# Changing a minibinder against an ImmA/IrrE family metallo-endopeptidase

The target is an ImmA/IrrE family metallo-endopeptidase from Turicibacter sanguinis.

Target sequence: MKVNRLDNFISNIYKNLNILHINELNIEQLGKAFKVPICYTELGSAYIRQNVRCVILVDSTKELHLQKEEFYHELSHFILDHHLCDNKMLIDYFEAKADNLVPYLAIPLHMLNECDLKSPFVVQELSQSFGVSYDLVFKRLEQIKLYSKE

Starting binder: MEKESLEELEKKVDSEESLFEFLKTNGISIHSKYSKNFENISDDDRKILVKRIYEALKIFAKQ

Computed backbone of the complex, before any changes:
């Protein structure tokens, strides 16, 4: 399996935080590991920072897999250290960069050894194991196929 | 004094311009996948954004 730079980047972050197995990929454990407070709210998901303090808000009105996907998006802003900007092109760039990280955060390279990637039910099995939507699993599998040798 | 109510904050931040000025003055950054950027923000979206900021400020005050 061919490995790209984002696979190594995200897996190295997780490994440094001792996030090694699928059962450790949950909002509460990730918030603790990254030392980012998590607040569930009906007001919608967000990443908010003031100086050295920050919080991730998670939309409590969403289904659990959507809560998790929105959490990964906000965590991406934290990891990439995104700041306040009044330039629309830079704001759009920040959102695109955050979206790009989500599949790697949700289904990280170093946890794939717990998976049967050749299963005829791989999409359903990954969605259940990682707690994310079929659309996100599809995107991640396309990335994995793109870089793999036969 | 330092513990503004939500109503006081909503009154102070009543436009796109005052929202951005408040964020800059207080060193606050906010990002959300599904919210609009500050440019041409609707009144409804601005009020939601203010409520999210208020929740964050309460959490920050307890740290």
């Amino acid at each position: 399996m061919k490995v790209n730079r984002l696979d190594n980047f995200i897996s190295n972050i997780y490994k440094n935080l001792n996030i090694l197995h699928i059962n450790e990929l949950n909002i509460e454990q990730l918030g603790k590991a990254f030392k980012v407070p998590i607040c569930y709210t009906e007001l919608g998901s967000a990443y908010i920072r003031q100086n050295v303090r920050c919080v991730i808000l998670v939309d409590s009105t969403k289904e659990l897999h959507l809560q998790k996907e929105e959490f990964y998006h906000e965590l991406s802003h934290f990891i990439l250290d995104h700041h306040l900007c009044d330039n629309k092109m830079l704001i759009d760039y920040f959102e695109a960069k955050a979206d790009n990280l989500v599949p790697y955060l949700a289904i990280p390279l170093h946890m794939l050894n717990e998976c049967d990637l050749k299963s005829p039910f791989v999409v359903q099995e990954l969605s259940q194991s990682f707690g994310v939507s079929y659309d996100l699993v599809f995107k991640r599998l396309e990335q994995i196929k793109l870089y793999s040798k036969e | 004094m330092e513990k503004e109510s939500l109503e006081e904050l909503e009154k102070k931040v009543d436009s796109e311009e005052s929202l951005f000025e408040f964020l800059k003055t207080n060193g606050i950054s906010i990002h959300s996948k599904y919210s609009k950027n500050f440019e041409n923000i609707s009144d409804d979206d601005r009020k939601i954004l203010v409520k999210r900021i208020y929740e964050a400020l309460k959490i920050f005050a307890k740290q």

All structures and outcomes here are computed predictions, not measurements.

1. What do F20M and H31F do? Binder Phe20 rests on target Leu84 and Asp86. Binder His31 lies against target His77 and His82 and hydrogen-bonds to the His83 backbone. Result: the variant ranks higher and becomes the working design. Met20 makes no lasting contact. Phe31 gives up that hydrogen bond but keeps its backbone pairing with target Tyr47 and adds side-chain contact with His83, Ile91 and Phe94. Filling this partly hydrophobic pocket probably helps, though neither change is tested alone.

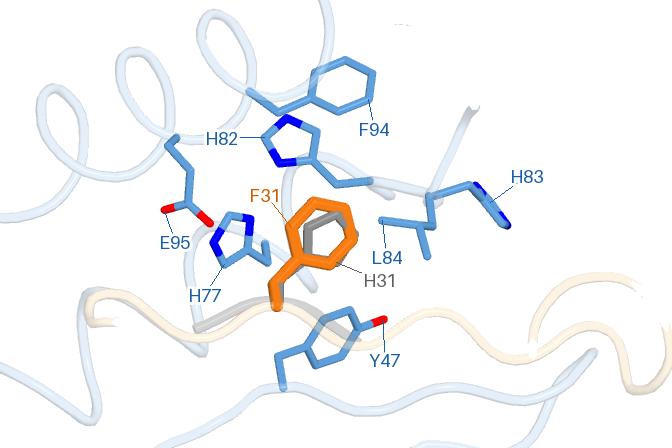
H31F near target His77, His82 and Phe94, with the old side chain gray, the new one orange and target residues blue. These views use one predicted model apiece and draw its polar contacts as dashes; the description keeps to bonds found in a majority of the models.

2. How do R52V and I53M fare? Binder Arg52 touches target Leu43 and Leu57 and hydrogen-bonds to the Leu43 backbone, while binder Ile53 grazes target Ile48. Result: the ranking hardly moves, and the working design stays. Val52 meets target Leu43 and Ile48, and Met53 has no regular partner. New hydrophobic contact may offset the lost hydrogen bond.

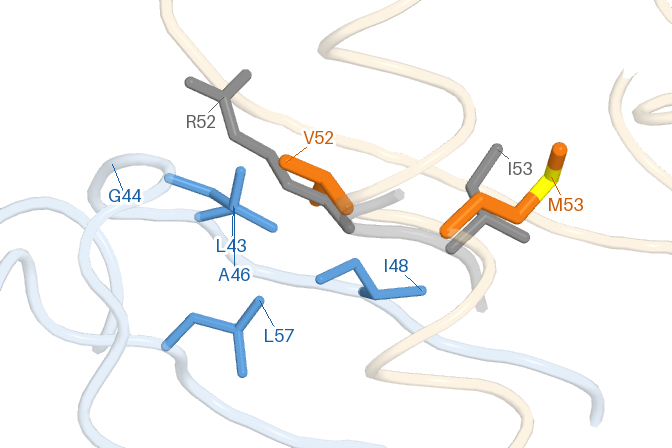
R52V and I53M beside target Leu43, Ile48 and Leu57.

3. What about E2H with F60A? Binder Glu2 has no stable contact, whereas binder Phe60 nestles among target Ile48, Arg49, Gln50, Arg53, Cys54 and Val55. Result: this variant ranks far lower and is dropped. Ala60 reaches only target Arg53, and His2 stays off the interface. Emptying the space the ring filled is the likely cause.

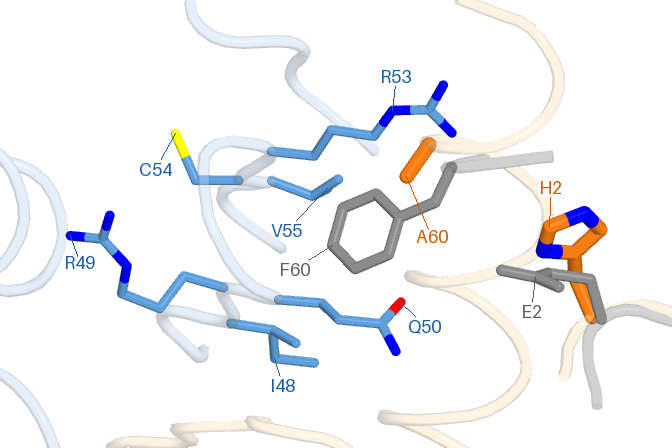
F60A and E2H, with target Ile48, Gln50, Arg53 and Val55.

4. What follows from Y34H and R52Q? Binder Tyr34 touches and hydrogen-bonds to target Glu70, and binder Arg52 bonds to the target's Leu43 backbone. Result: a higher rank makes this the working design. His34 only brushes target Leu43. Gln52 retains the contacts with target Leu43 and Leu57 and hydrogen-bonds to the backbone of both Leu43 and Gly44. Its amide may suit this loop, although His34 could also contribute.

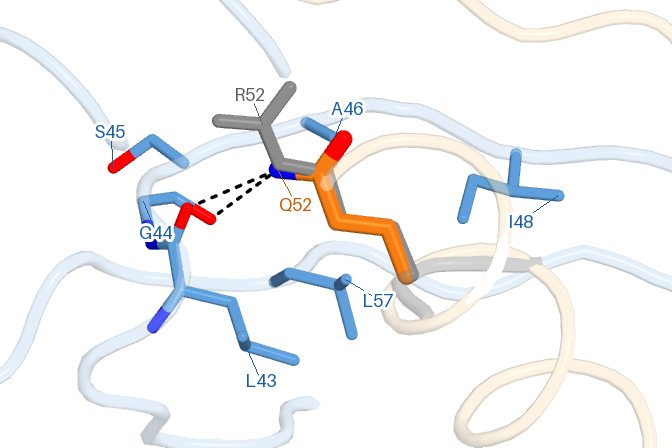
R52Q beside target Leu43, Gly44 and Leu57.

5. Where do N26M and E55D lead? Binder Asn26 hydrogen-bonds through its backbone to target Gln50, and binder Glu55 skims target Leu43. Result: the variant ranks much lower and is discarded. Met26 keeps the bond, Asp55 loses touch, and the binder shifts, parting its Ser29 from target His83 and the Leu84 backbone. The local contacts do not explain the shift, though aspartate, a poorer helix former than glutamate, might unsettle its helix.

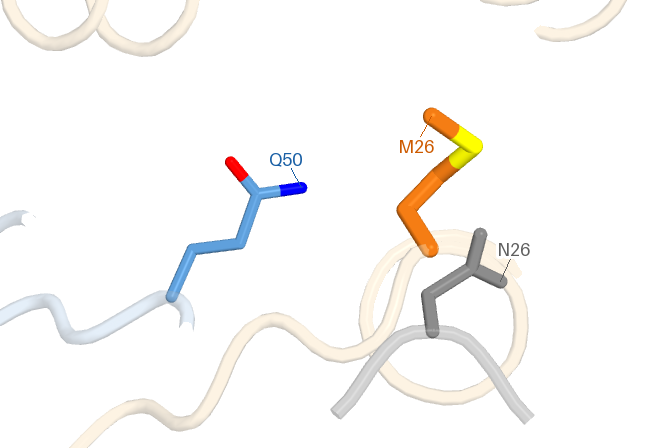
N26M next to target Gln50.

6. What happens with I28V and L57V? Binder Ile28 leans on target Gln50, which binder Leu57 only just reaches. Result: the rank is about the same, so neither is kept. Val28 still meets target Gln50, while Val57 falls short. The trimmed carbons apparently matter little.

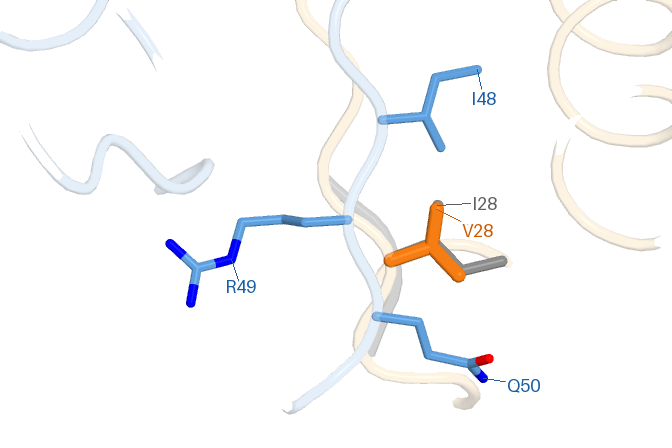
I28V with target Ile48, Arg49 and Gln50.

7. How about K36R and L49V? Binder Lys36 lightly brushes target Ile91 and Asp92, and binder Leu49 has no consistent target contact. Result: the pair ranks higher and enters the working design. Arg36 lies against target Glu95 and forms a salt bridge with it, while Val49 stays off the interface. Binder Lys33 also pairs with target Glu70, and binder Phe38 meets target Ile91. Arginine's reach and broad charged tip plausibly account for the gain.

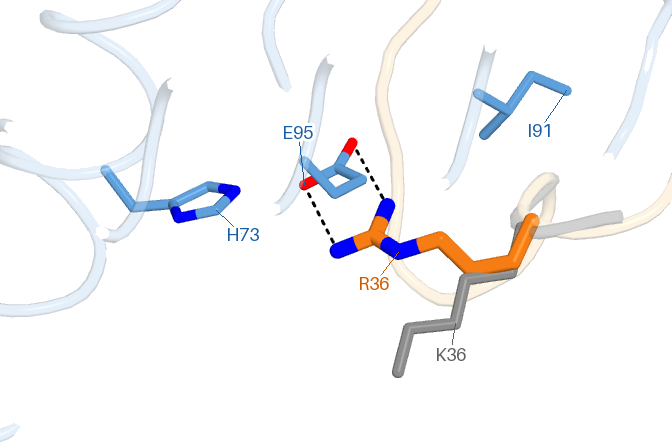
K36R near target His73, Ile91 and Glu95.

8. What comes of G27N and E39P? Binder Gly27 sits loosely by target Arg49, Gln50 and Asn51, and binder Glu39 has no fixed partner. Result: with the rank essentially level, the working design stands. Asn27 hydrogen-bonds to target Asn51 through backbone and side chain, and Pro39 grazes target Asp86 and Lys88. Contacts lost elsewhere, including binder Phe38 with target Ile91, may cancel any gain.

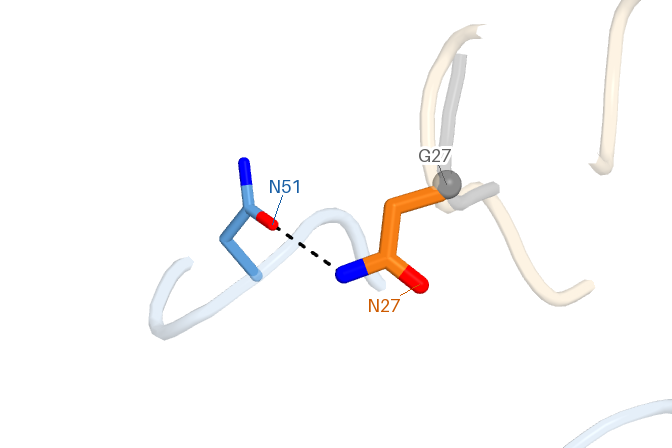
G27N beside target Asn51.

9. What do N26H and F38L bring? Binder Asn26 has its backbone bond to target Gln50, and binder Phe38 rests on target Ile91. Result: there is no real change in rank, and both are set aside. His26 preserves the bond, which needs no particular side chain. Leu38 moves to target Leu84, seemingly an even hydrophobic trade.

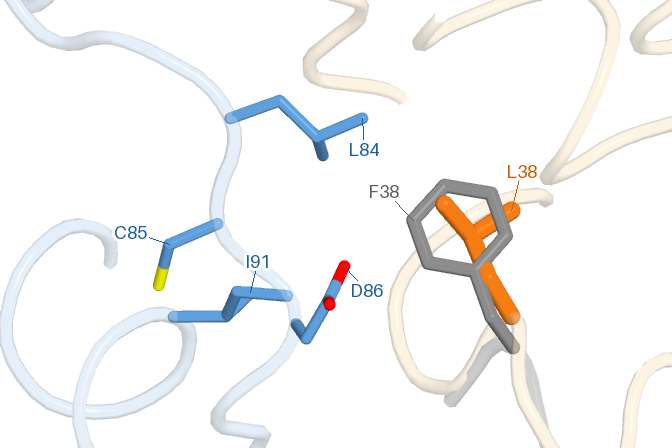
F38L among target Leu84, Asp86 and Ile91.

10. How do K33R and K51L compare? Binder Lys33 pairs with target Glu70 but sits near the like-charged Lys62. Binder Lys51 lies on target Leu43. Result: the variant ranks about level and is not adopted. Leu51 still covers target Leu43, and Arg33 holds no lasting contact. Losing an attraction and a repulsion together may balance out.

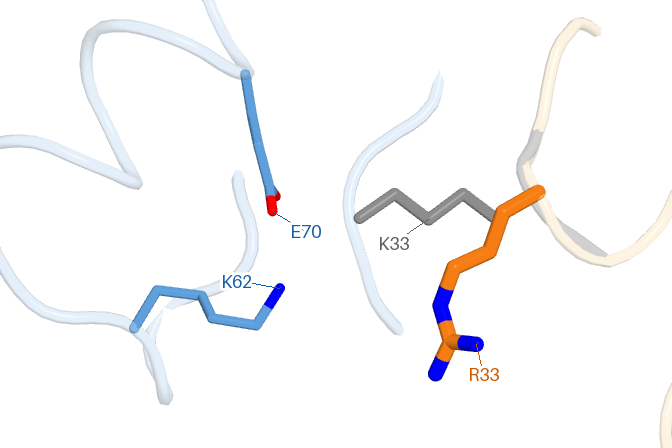
K33R with target Lys62 and Glu70.

11. And G27Y with N37D? Binder Gly27 hovers near target Asn51, and binder Asn37 touches target Lys88. Result: the rank holds steady, as does the working design. Tyr27 pairs backbones with target Asn51, and Asp37 touches target Lys88 without forming a salt bridge. Extra backbone pairing here again brings no evident benefit.

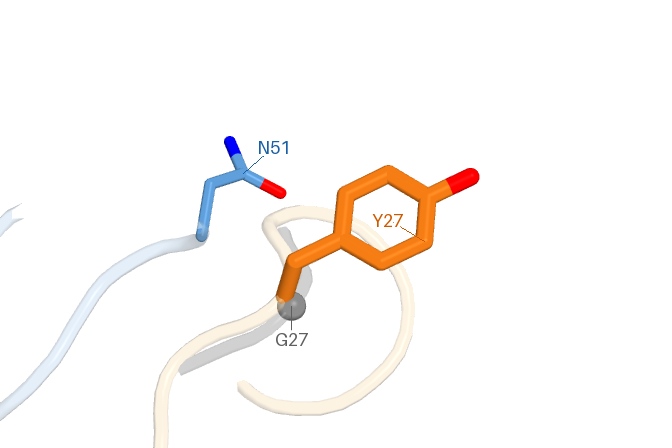
G27Y beside target Asn51.

12. What is the effect of F31W and Q63N? Binder Phe31 contacts target Tyr47, His77, His82, His83 and Phe94, while binder Gln63 skims target Pro37, Arg53 and Cys54. Result: a similar rank leaves the working design in place. Trp31 extends to target Cys85, Ile91 and Glu95 and hydrogen-bonds to the His83 backbone. Asn63 grazes only target Arg53. The pocket accepts the larger ring, but phenylalanine may already fill it well enough.

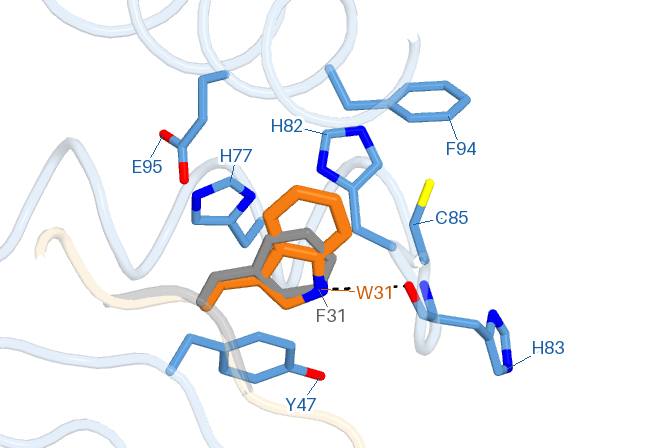
F31W among target Tyr47, His77, His83 and Phe94.

13. How do R36S and F60Y turn out? Binder Arg36 forms the salt bridge with target Glu95, and binder Phe60 sits between target Ile48, Arg53 and Val55. Result: this one ranks lower and is not kept. Ser36 loses the bridge. Tyr60 hydrogen-bonds to the target's Ile48 backbone but no longer lies snugly against Ile48 or Arg49. Either the missing charge or the added hydroxyl could be responsible.

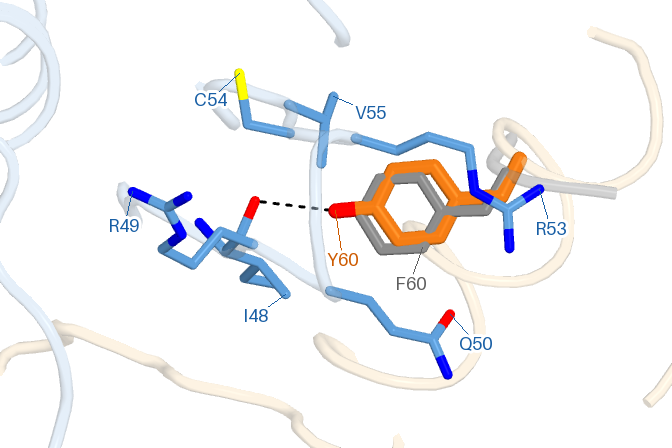
F60Y near target Ile48, Arg49, Arg53 and Val55.

14. What about S29D and Q52M? Binder Ser29 pairs backbones with target Arg49, touches His83 and hydrogen-bonds to the Leu84 backbone. Binder Gln52 bonds to the backbone of target Leu43 and Gly44. Result: the variant ranks much the same and is left behind. Asp29 adds a salt bridge to target Arg49 and a hydrogen bond to His83. Met52 exchanges its hydrogen bonds for contact with target Gly44 and Ala46. The gains and losses may cancel.

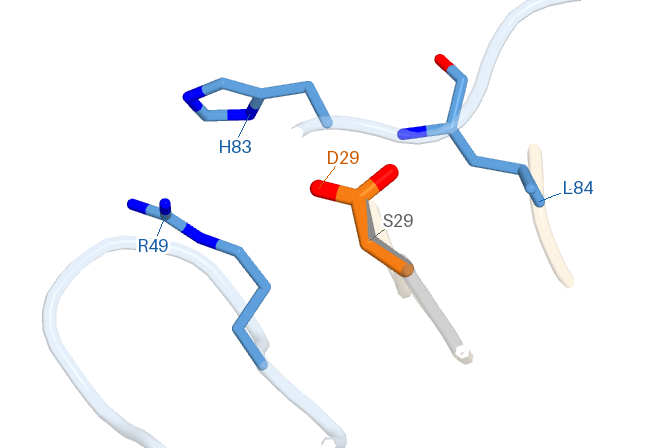
S29D with target Arg49, His83 and Leu84.

15. What happens with N37S and Q52H? Binder Asn37 touches target Lys88, and binder Gln52 holds the target's Leu43–Gly44 backbone. Result: no clear difference in rank emerges, so the working design continues. Ser37 still meets target Lys88. His52 makes the same backbone bonds and also touches target Ala46, suggesting that it can stand in for glutamine.

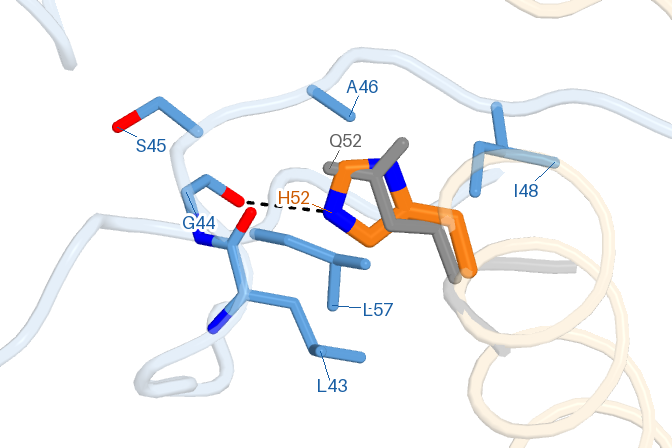
Q52H beside target Leu43, Gly44 and Ala46.

16. How do F31L and S35R fare? Binder Phe31 occupies the pocket between the target's histidines, Tyr47 and Phe94, while binder Ser35 brushes target Ile91. Result: the pair ranks lower and is dropped. Leu31 keeps the histidine contacts and gains target Leu84 but loses side-chain contact with Tyr47 and Phe94. Arg35 finds no partner, and the binder's contacts with target Asp86 disappear. A flat ring probably fits this aromatic pocket better, though Arg35 may share the cost.

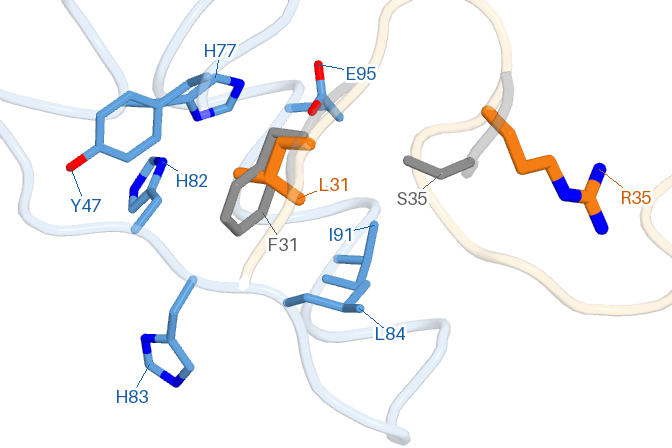
F31L and S35R near target Tyr47, His77, His82 and Ile91.

17. What do N26Y and S29D do? Binder Asn26 bonds through its backbone to target Gln50, and binder Ser29 sits among target Arg49, His83 and Leu84. Result: the rank is virtually unchanged, and neither is carried forward. Tyr26 keeps the backbone bond, and Asp29 again forms a salt bridge with target Arg49. The cost of shedding water from both charges may offset their attraction.

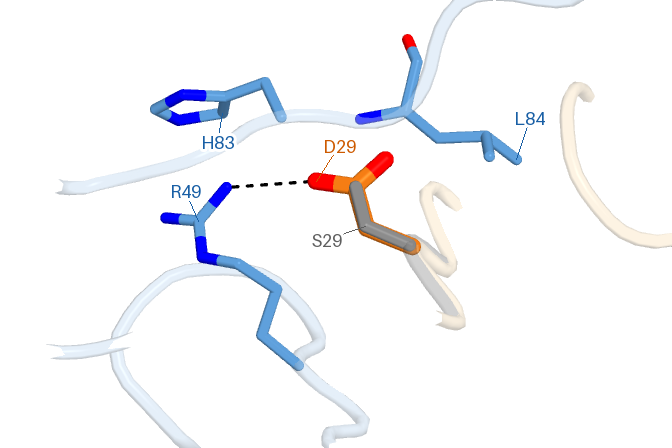
S29D beside target Arg49, His83 and Leu84.

The best design overall is the working design from variant 7. It carries F20M, H31F, Y34H, K36R, L49V and R52Q, ranks far higher than the start and has a confidently predicted interface.

Final binder: MEKESLEELEKKVDSEESLMEFLKTNGISIFSKHSRNFENISDDDRKIVVKQIYEALKIFAKQ

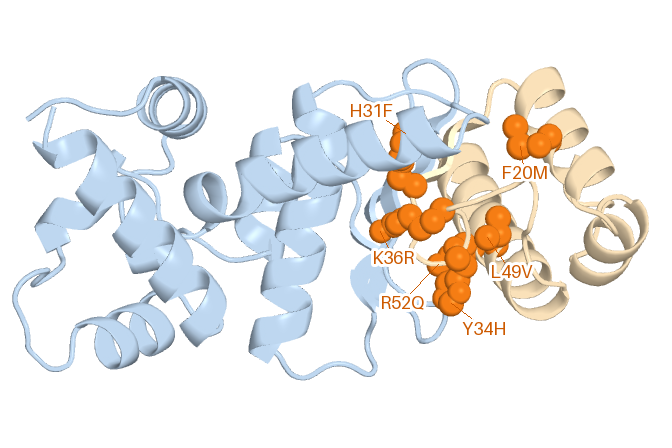
The final complex, with the target pale blue, the binder pale orange and the changed side chains as orange spheres.

What does this target want? The predictions favor a binder strand whose positions 29 and 31 pair backbones with target Arg49 and Tyr47. They favor an aromatic ring, phenylalanine or tryptophan, at binder position 31 for the histidine-lined pocket, and phenylalanine at 60 against target Ile48 and Val55. Arginine at binder position 36 suits target Glu95. At 52, glutamine or histidine can hydrogen-bond to the target's Leu43–Gly44 backbone, though methionine is tolerated too.

Extra polar contacts from binder positions 27 and 29 bring no predicted gain. The changes to avoid are alanine at 60, probably leucine at 31, and the pairs R36S with F60Y and N26M with E55D. Because every variant combines changes, these preferences for individual residues remain inferences.